A glutamate on a loop of the target, flanked by valine and phenylalanine side chains, lay where the binder's framework and CDR3 came together. The target was a DUF3846 domain-containing protein from Eubacteriales, and the binder was a nanobody. Every structure and binding outcome here was computed, not measured.

Target sequence: MSNENKIRILYVQPGKYPEERFVSNELHPLQQLVGGYMQAVYPWSKDKVALVCNDSGKVDGLPLNRYIEDYDVIAGNFFICGFSVEEFCSLTDKQFRYYEKLFRDPELFLPTPIGIMPMKCTPDQYKRLMQERNTANRGER

Starting nanobody: EVQLVESGGGVVQPGGSLRLSCVASRISSNFLNVAWYRQTPGNQRDWLATILSGDIIMYADSVKGRFTVSRDNAKNTVYLQMNSLRPEDTALYYCRDWIGRYWGQGTLVTVSS

Predicted starting complex, target first:
């Protein structure tokens, strides 16, 4: 039984500020955070942290969340955790503070002639602008 | 659900080489994160090596310098190249999906004259 096997993670949702979570380090609880099967990516080579997201989030049309410099945009909820040689582990205090700051502001993704561009915003701005975009896409209802 | 299948085991003389394969059956496994283990009867599985999707590779001290892990994403395959094999490397070798924690059925490596 793994009720005491919790890890400290940074949880990042589209349109929201990141939040601290303590979750069971088990397959199903971790999958629930991202809404399906997981994929892990490792964009920061100098740090032992993983970014864990939905493995089909873009194909499934999940909302774009944050742009990761020199990697890609992430769709859907994701979390940041540490890793060892065999498993995920807790973020240290230093890691948590760094990534909390890095992912502080929500991002809205706008199409431009040169591609999709992230725009940082507050949660209130994100909500308002997403509502305006959705209304325009449905043809003025 | 991910299924992993190991292959490439066999009988080899000491000092010889073998390459094991671990093939994933799902298309979504383009971001394979695989750990290799081995097991002898009556003992726990020993971790040998890990390869993560970001080209992060880690080895147990007991095999560093002799074993090399690599991947071919086009084939959804991870390889374990084993060189300078010794009789104590005789074991059942497993790959494990690092994220999903799914085990294969194993492939037997026997190092003997």
């Amino acid at each position: 039984m793994s009720n005491e096997n919790k890890i400290r993670i940074l949880y990042v949702q589209p349109g929201k500020y990141p939040e601290e979570r303590f979750v069971s380090n088990e397959l199903h609880p971790l999958q629930q955070l991202v809404g399906g099967y997981m994929q892990a990516v490792y964009p920061w080579s100098k740090d032992k942290v993983a970014l864990v997201c939905n493995d089909s989030g873009k194909v499934d049309g999940l909302p774009l969340n944050r742009y990761i410099e020199d990697y890609d945009v992430i769709a859907g909820n994701f979390f940041i955790c540490g890793f060892s040689v065999e498993e995920f582990c807790s973020l240290t205090d230093k890691q948590f503070r760094y990534y909390e700051k890095l992912f502080r502001d929500p991002e809205l993704f706008l199409p431009t002639p040169i591609g999709i561009m992230p725009m940082k915003c507050t949660p209130d701005q994100y909500k308002r602008l997403m509502q305006e975009r959705n209304t325009a896409n449905r043809g003025e209802r | 659900e991910v299924q992993l299948v190991e292959s490439g085991g066999g009988v080899v003389q000491p000092g010889g080489s073998l390459r094991l394969s671990c093939v994933a059956s799902r298309i979504s496994s383009n971001f394979l994160n695989v750990a290799w283990y081995r097991q002898t009867p009556g003992n726990q599985r020993d971790w040998l090596a890990t390869i993560l999707s970001g080209d992060i590779i880690m080895y147990a001290d007991s095999v560093k310098g002799r074993f090399t892990v690599s991947r071919d994403n086009a084939k959804n395959t991870v390889y374990l190249q084993m060189n300078s094999l010794r009789p104590e490397d005789t074991a059942l070798y497993y790959c494990r999906d690092w994220i999903g924690r799914y085990w294969g059925q194993g492939t037997l490596v026997t190092v003997s004259s």

Numbering runs sequentially along each chain, without an antibody scheme. That glutamate, Glu86, met the binder's Tyr37, Trp47 and Trp98, while CDR2 rested against target Tyr42, Phe83 and Val85. Replacements always refer to the binder.

## Variant 1: positions 31 and 33

In CDR1, Phe31 lay against target Gln39, and Asn33 hydrogen-bonded to target Tyr42. Consider phenylalanine 31 to tyrosine with asparagine 33 to valine, which worsened predicted binding. The new residues only grazed target Ala40 and Tyr42, and binder Ile99 lost target Phe88. Valine's inability to keep the hydrogen bond may have contributed.

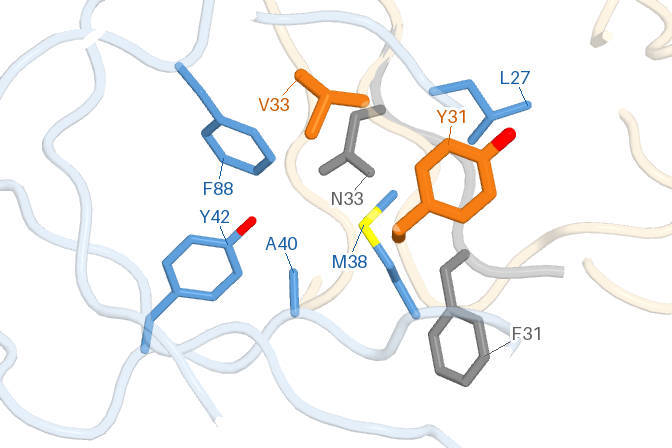
Phenylalanine 31 to tyrosine and asparagine 33 to valine are overlaid near target Ala40 and Tyr42, with old side chains gray, new ones orange and target residues blue. Throughout, dashed lines are the polar contacts of just the one model drawn; the text follows the consensus of the predictions, so the two can differ.

## Variant 2: positions 33 and 99

Asparagine 33 to tyrosine altered the same partner of target Tyr42, while isoleucine 99 to leucine altered a CDR3 contact with target Met38 and Phe88. Predicted affinity seemed far lower than the starting design's. No reliable pose emerged to explain why, though tyrosine may have been too bulky.

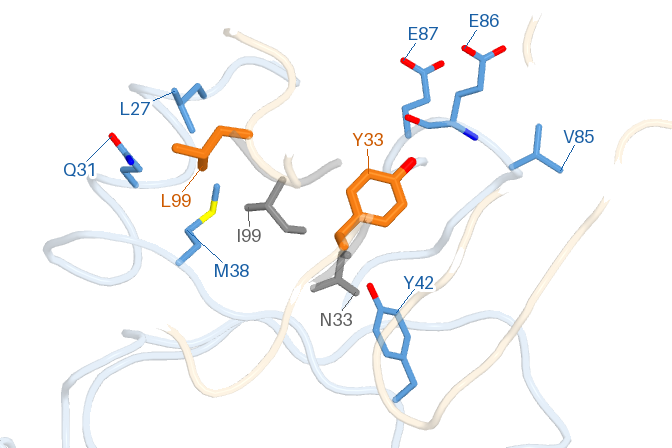
Asparagine 33 to tyrosine and isoleucine 99 to leucine are laid onto the earlier pose near target Tyr42 and Met38.

## Variant 3: positions 52 and 99

Leu52 in CDR2 touched target Tyr42 and Phe83, and Ile99 touched target Met38 and Phe88. Grafting on leucine 52 to phenylalanine and isoleucine 99 to tyrosine loosened the modelled grip. Phe52 kept the same partners. Tyr99 gave up target Met38 and reached Asn25, Glu26, Leu27 and Leu30, while binder Arg101 lost its salt bridge to target Glu26. The wider reach apparently did not repay the losses.

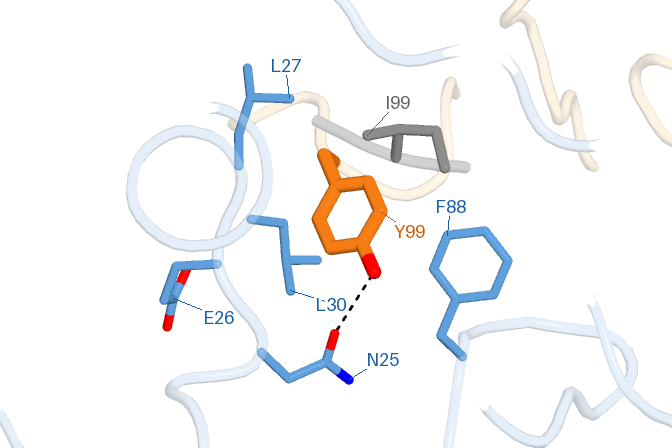
Isoleucine 99 to tyrosine is overlaid among target Asn25, Glu26, Leu27, Leu30 and Phe88.

## Variant 4: positions 52 and 53

Leucine 52 to arginine changed the contact with target Tyr42 and Phe83, and serine 53 to glutamine changed a residue hydrogen-bonded to the target's Ala40 backbone. The prediction flagged a large fall in affinity. The pose was uncertain, but a charge against aromatic rings and a longer side chain beside the backbone were both plausible liabilities.

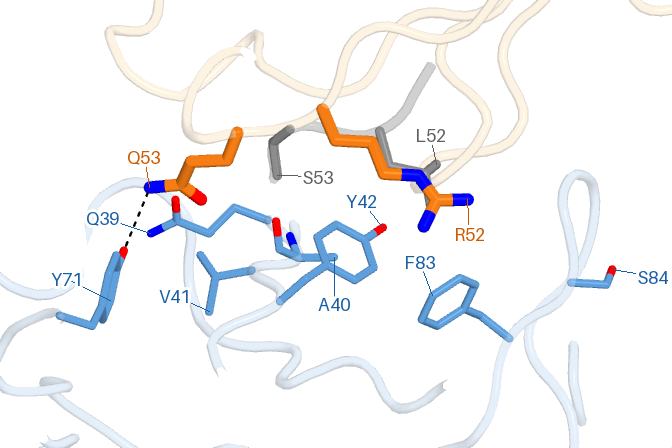
Leucine 52 to arginine and serine 53 to glutamine appear with target Ala40, Tyr42 and Phe83.

## Variant 5: positions 28 and 96

Ser28 in CDR1 brushed target Asp55, as Arg96 in CDR3 did target Glu86. Serine 28 to aspartate with arginine 96 to glutamate made predicted binding much worse. The complex could not be placed reliably. Each replacement put an acid near a target acid, suggesting repulsion.

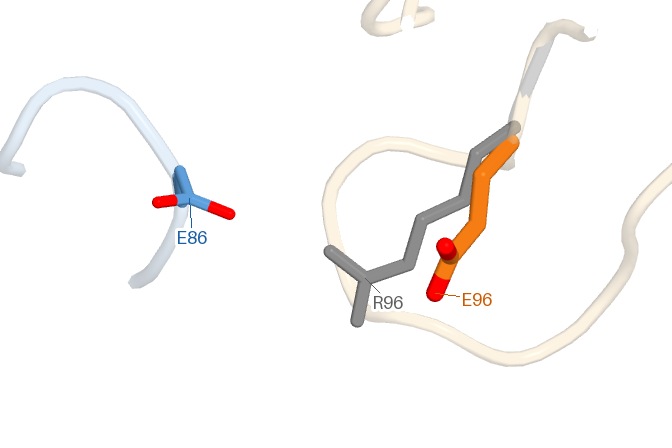
Arginine 96 to glutamate is laid onto the earlier pose beside target Glu86.

## Variant 6: positions 32 and 101

Leucine 32 to phenylalanine, at a CDR1 position without lasting target contact, accompanied arginine 101 to lysine in CDR3. The arginine had bonded to the target's Asn25 backbone and paired with its Glu26. Computed affinity came out higher, making this the current lead. Lys101 kept the backbone bond but formed its salt bridge with target Glu87, perhaps a better-placed partner. Phe32 stayed out of steady contact, although it could have helped indirectly.

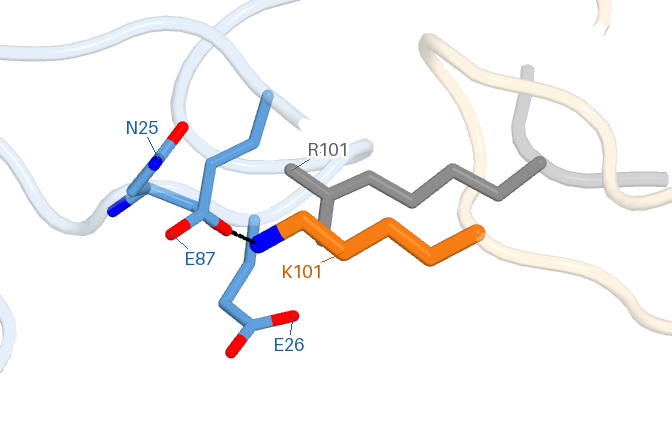
Arginine 101 to lysine appears with target Asn25, Glu26 and Glu87.

## Variant 7: positions 26 and 96

Arg26 in CDR1 leaned on the target's Tyr37, and Arg96 now hydrogen-bonded to the target's Glu86 backbone. Adding arginine 26 to glutamate and arginine 96 to tyrosine greatly loosened the predicted hold. The binder's Glu26 found no steady partner, Tyr96 only skimmed target Glu86, and the Lys101 salt bridge disappeared. Removing positive charge probably suited this acidic site poorly.

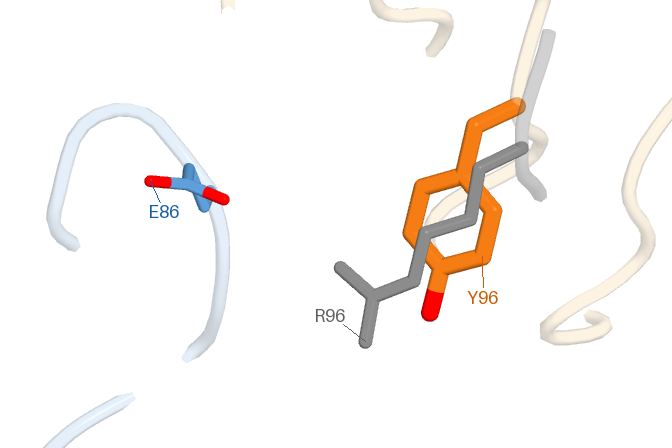
Arginine 96 to tyrosine is drawn beside target Glu86.

## Variant 8: positions 98 and 100

Tryptophan 98 to phenylalanine came with glycine 100 to serine, both in CDR3. Trp98 had touched target Phe83, Glu86, Glu87 and Phe88 and bonded to that loop's backbone, while Gly100 scarcely reached target Leu27. Predicted affinity went up, and both replacements were carried forward. Phe98 kept the packing without the hydrogen bonds, Ser100 settled against target Leu27, and Asn33 regained its bond to target Tyr42. A smaller ring apparently sufficed, though neither replacement could be credited alone.

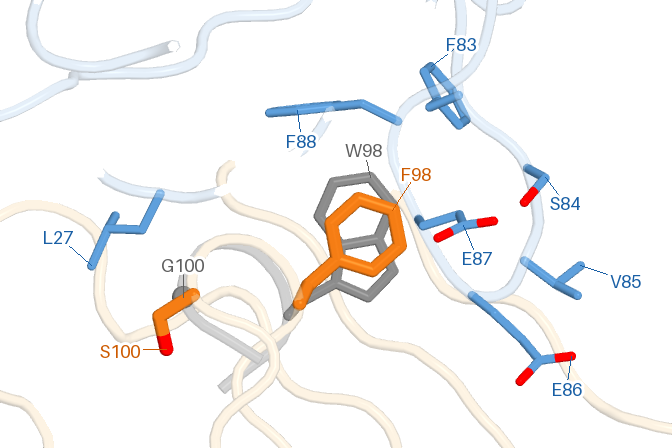
Tryptophan 98 to phenylalanine and glycine 100 to serine appear with target Leu27 and Phe83 through Phe88.

## Variant 9: positions 53 and 56

In CDR2, Ser53 bonded to the target's Ala40 backbone, and Ile56 covered target Tyr42 and Phe83. Take serine 53 to alanine with isoleucine 56 to aspartate, which weakened modelled binding. Ala53 touched target Tyr42 but lost the bond, and Asp56 hardly met target Phe83. Binder Met58 also lost that ring, and Arg96 its backbone bond. Both the missing hydroxyl and an acid on a hydrophobic patch were likely costs.

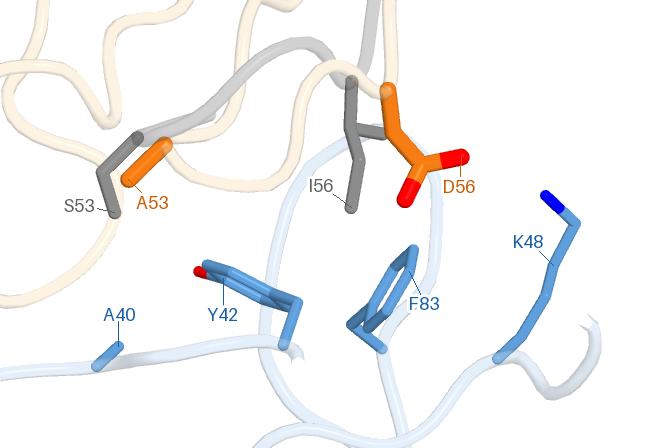
Serine 53 to alanine and isoleucine 56 to aspartate appear with target Ala40, Tyr42 and Phe83.

## Variant 10: positions 29 and 56

Serine 29 to tyrosine changed a CDR1 residue with no stable partner, and isoleucine 56 to phenylalanine changed the contact with target Tyr42 and Phe83. Expected affinity fell far below the current lead's. Tyr29 remained unengaged, Phe56 kept only target Phe83, and Arg96 lost its backbone bond. Despite new packing elsewhere, the rigid ring may have fitted less well than isoleucine.

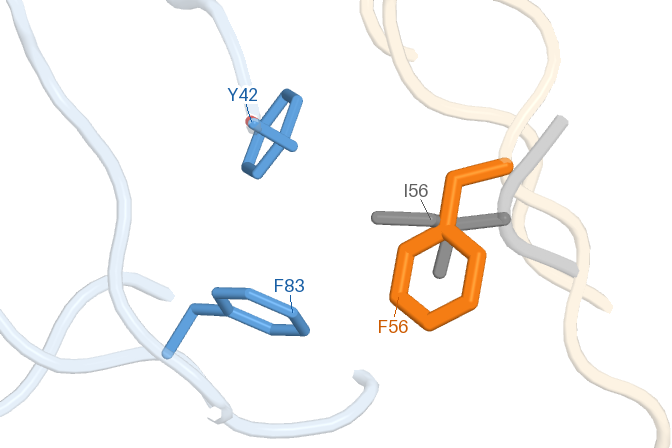
Isoleucine 56 to phenylalanine is drawn with target Tyr42 and Phe83.

## Variant 11: positions 29 and 53

Ser29 lacked a steady contact, while Ser53 bonded to the target's Ala40 backbone. Introducing serine 29 to leucine and serine 53 to threonine left the predicted grip about the same, and neither was kept. Leu29 found no partner, and Thr53 preserved the bond, presumably through its own hydroxyl.

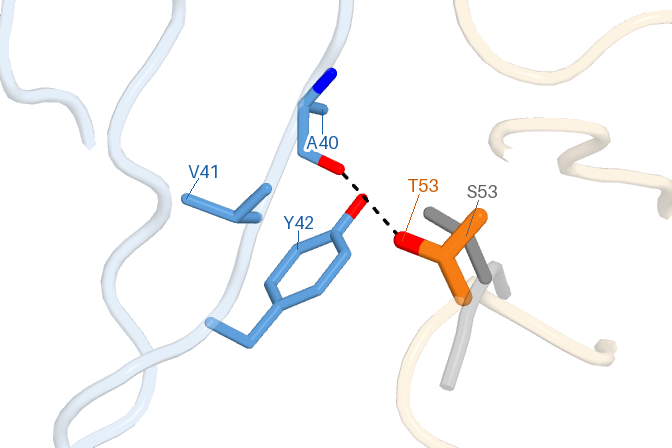
Serine 53 to threonine appears beside target Ala40, Val41 and Tyr42.

## Variant 12: positions 52 and 56

Leucine 52 to proline and isoleucine 56 to tyrosine each replaced a residue touching target Tyr42 and Phe83. Computed affinity was sharply down. Pro52 retained only target Tyr42, Tyr56 met target Lys48 and Phe83, and Arg96 lost its backbone bond. Neither new residue spanned the aromatic pair, and proline may also have strained CDR2.

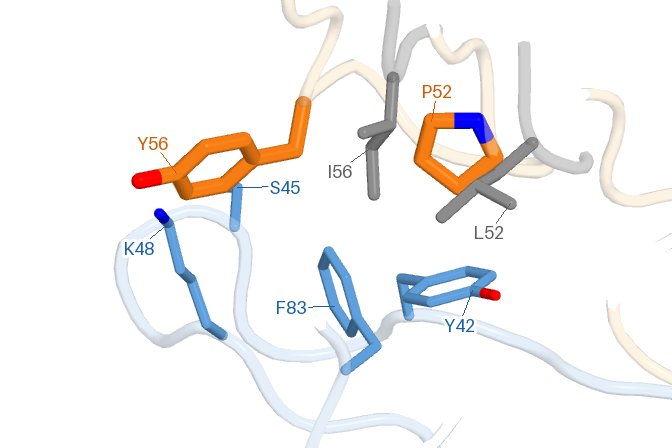
Leucine 52 to proline and isoleucine 56 to tyrosine appear with target Tyr42, Lys48 and Phe83.

## Variant 13: positions 96 and 99

Arg96 bonded to the target's Glu86 backbone, and Ile99 sat against target Met38 and Phe88. Consider arginine 96 to serine with isoleucine 99 to tyrosine, which greatly worsened predicted binding. Ser96 had no lasting contact, and Tyr99 again left target Met38 for the stretch around Leu27. Binder Trp47, Ile56 and Ser100 also lost contacts, suggesting that the larger ring, the missing arginine or both disturbed the wider fit.

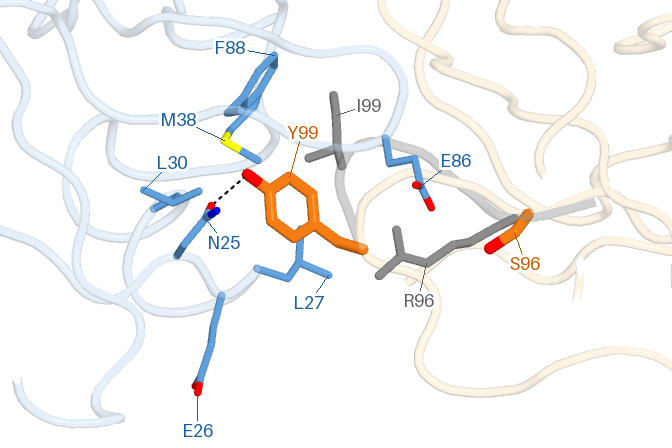
Arginine 96 to serine and isoleucine 99 to tyrosine appear with target Leu27, Met38, Glu86 and Phe88.

## Variant 14: positions 98 and 101

Phenylalanine 98 to aspartate replaced the ring lying along the target's Glu86 loop, and lysine 101 to leucine replaced the partner of target Asn25 and Glu87. Modelled affinity appeared far lower than the current lead's. There was no trustworthy pose, but adding an acid beside glutamates while removing a positive charge was probably unfavorable.

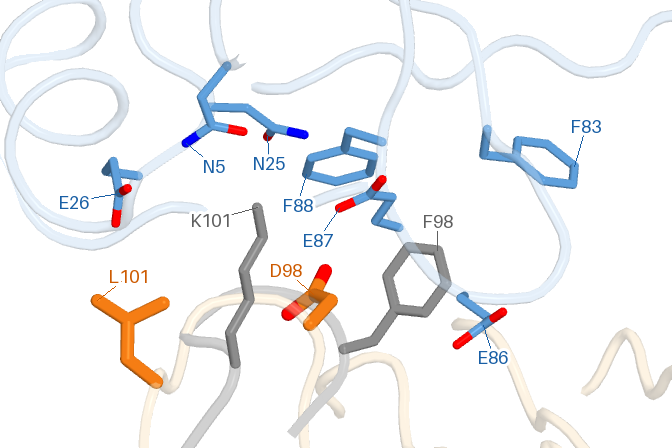
Phenylalanine 98 to aspartate and lysine 101 to leucine are laid onto the earlier pose near target Asn25, Glu86, Glu87 and Phe88.

## Variant 15: positions 33 and 34

Asn33 hydrogen-bonded to target Tyr42, while neighboring Val34 had no steady target contact. Grafting asparagine 33 to glutamine and valine 34 to alanine onto the current lead tightened its predicted grip, and both were kept. Gln33 retained the bond, pressed against target Tyr42 and also bonded to the target's Ala40 backbone, although Arg96 lost its backbone bond. Glutamine's extra reach was a plausible cause, but Ala34, still without a partner, may have contributed indirectly.

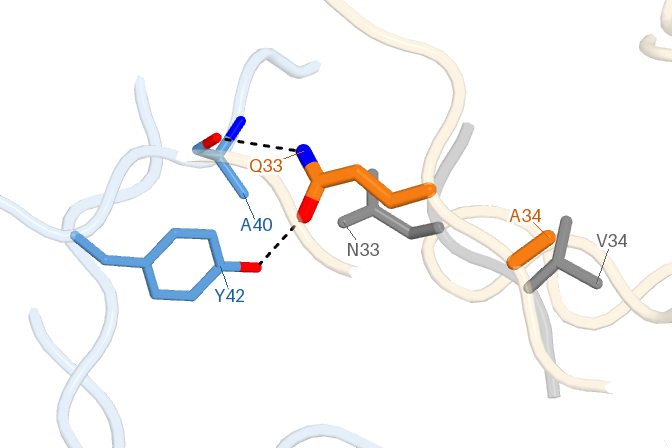
Asparagine 33 to glutamine and valine 34 to alanine appear with target Ala40 and Tyr42.

## Variant 16: positions 50 and 98

Threonine 50 to serine changed a CDR2 residue bonded to the target's Val85 backbone, and phenylalanine 98 to leucine changed the contact with target Glu86, Glu87 and Phe88. The prediction flagged a steep drop in affinity. Ser50 kept its bond, but Leu98 touched only target Glu86, and binder Trp47, Met58 and Ile99 lost contacts. The ring, and possibly threonine's methyl group, seemed to have supported the surrounding interface.

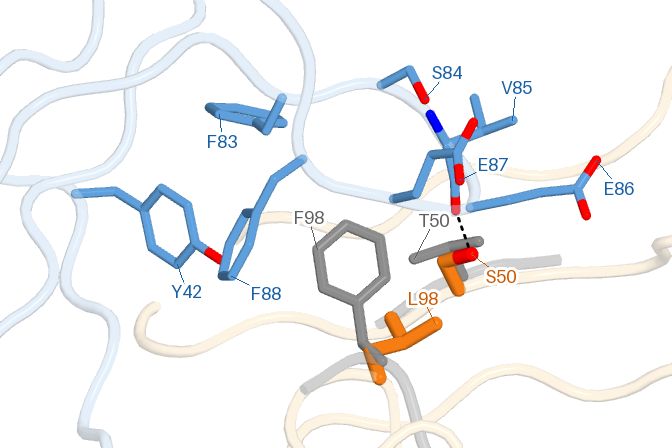
Threonine 50 to serine and phenylalanine 98 to leucine appear with target Tyr42 and Phe83 through Phe88.

## The design and the site

Variant 15 was the best overall, with predicted binding far better than the start. It carried leucine 32 to phenylalanine, asparagine 33 to glutamine, valine 34 to alanine, tryptophan 98 to phenylalanine, glycine 100 to serine and arginine 101 to lysine.

Final nanobody: EVQLVESGGGVVQPGGSLRLSCVASRISSNFFQAAWYRQTPGNQRDWLATILSGDIIMYADSVKGRFTVSRDNAKNTVYLQMNSLRPEDTALYYCRDFISKYWGQGTLVTVSS

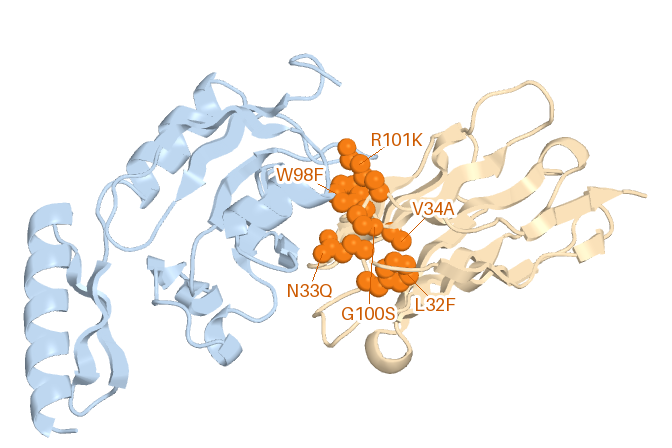
The final complex shows the target in pale blue and the binder in pale orange, with replaced side chains as orange spheres.

Because replacements came in pairs, preferences at single positions remained inferences. Against target Tyr42 and Phe83, the predictions favored aliphatic side chains, Leu52 and Ile56. Beside the target's Ala40 backbone they favored hydrogen bonding from glutamine at 33 and serine or threonine at 53. Around the target's Glu86 loop they favored an aromatic residue at 98, isoleucine at 99 spanning target Met38 and Phe88, and positive charges at 96 and 101, with Ser100 meeting target Leu27. Binder Tyr37, Trp47, Thr50 and Met58 completed the contacts with that loop.

The predictions went against designs with acids facing the target's acidic or aromatic patches, aromatic rings at 33, 52, 56 or 99, arginine or proline at 52, or no ring at 98.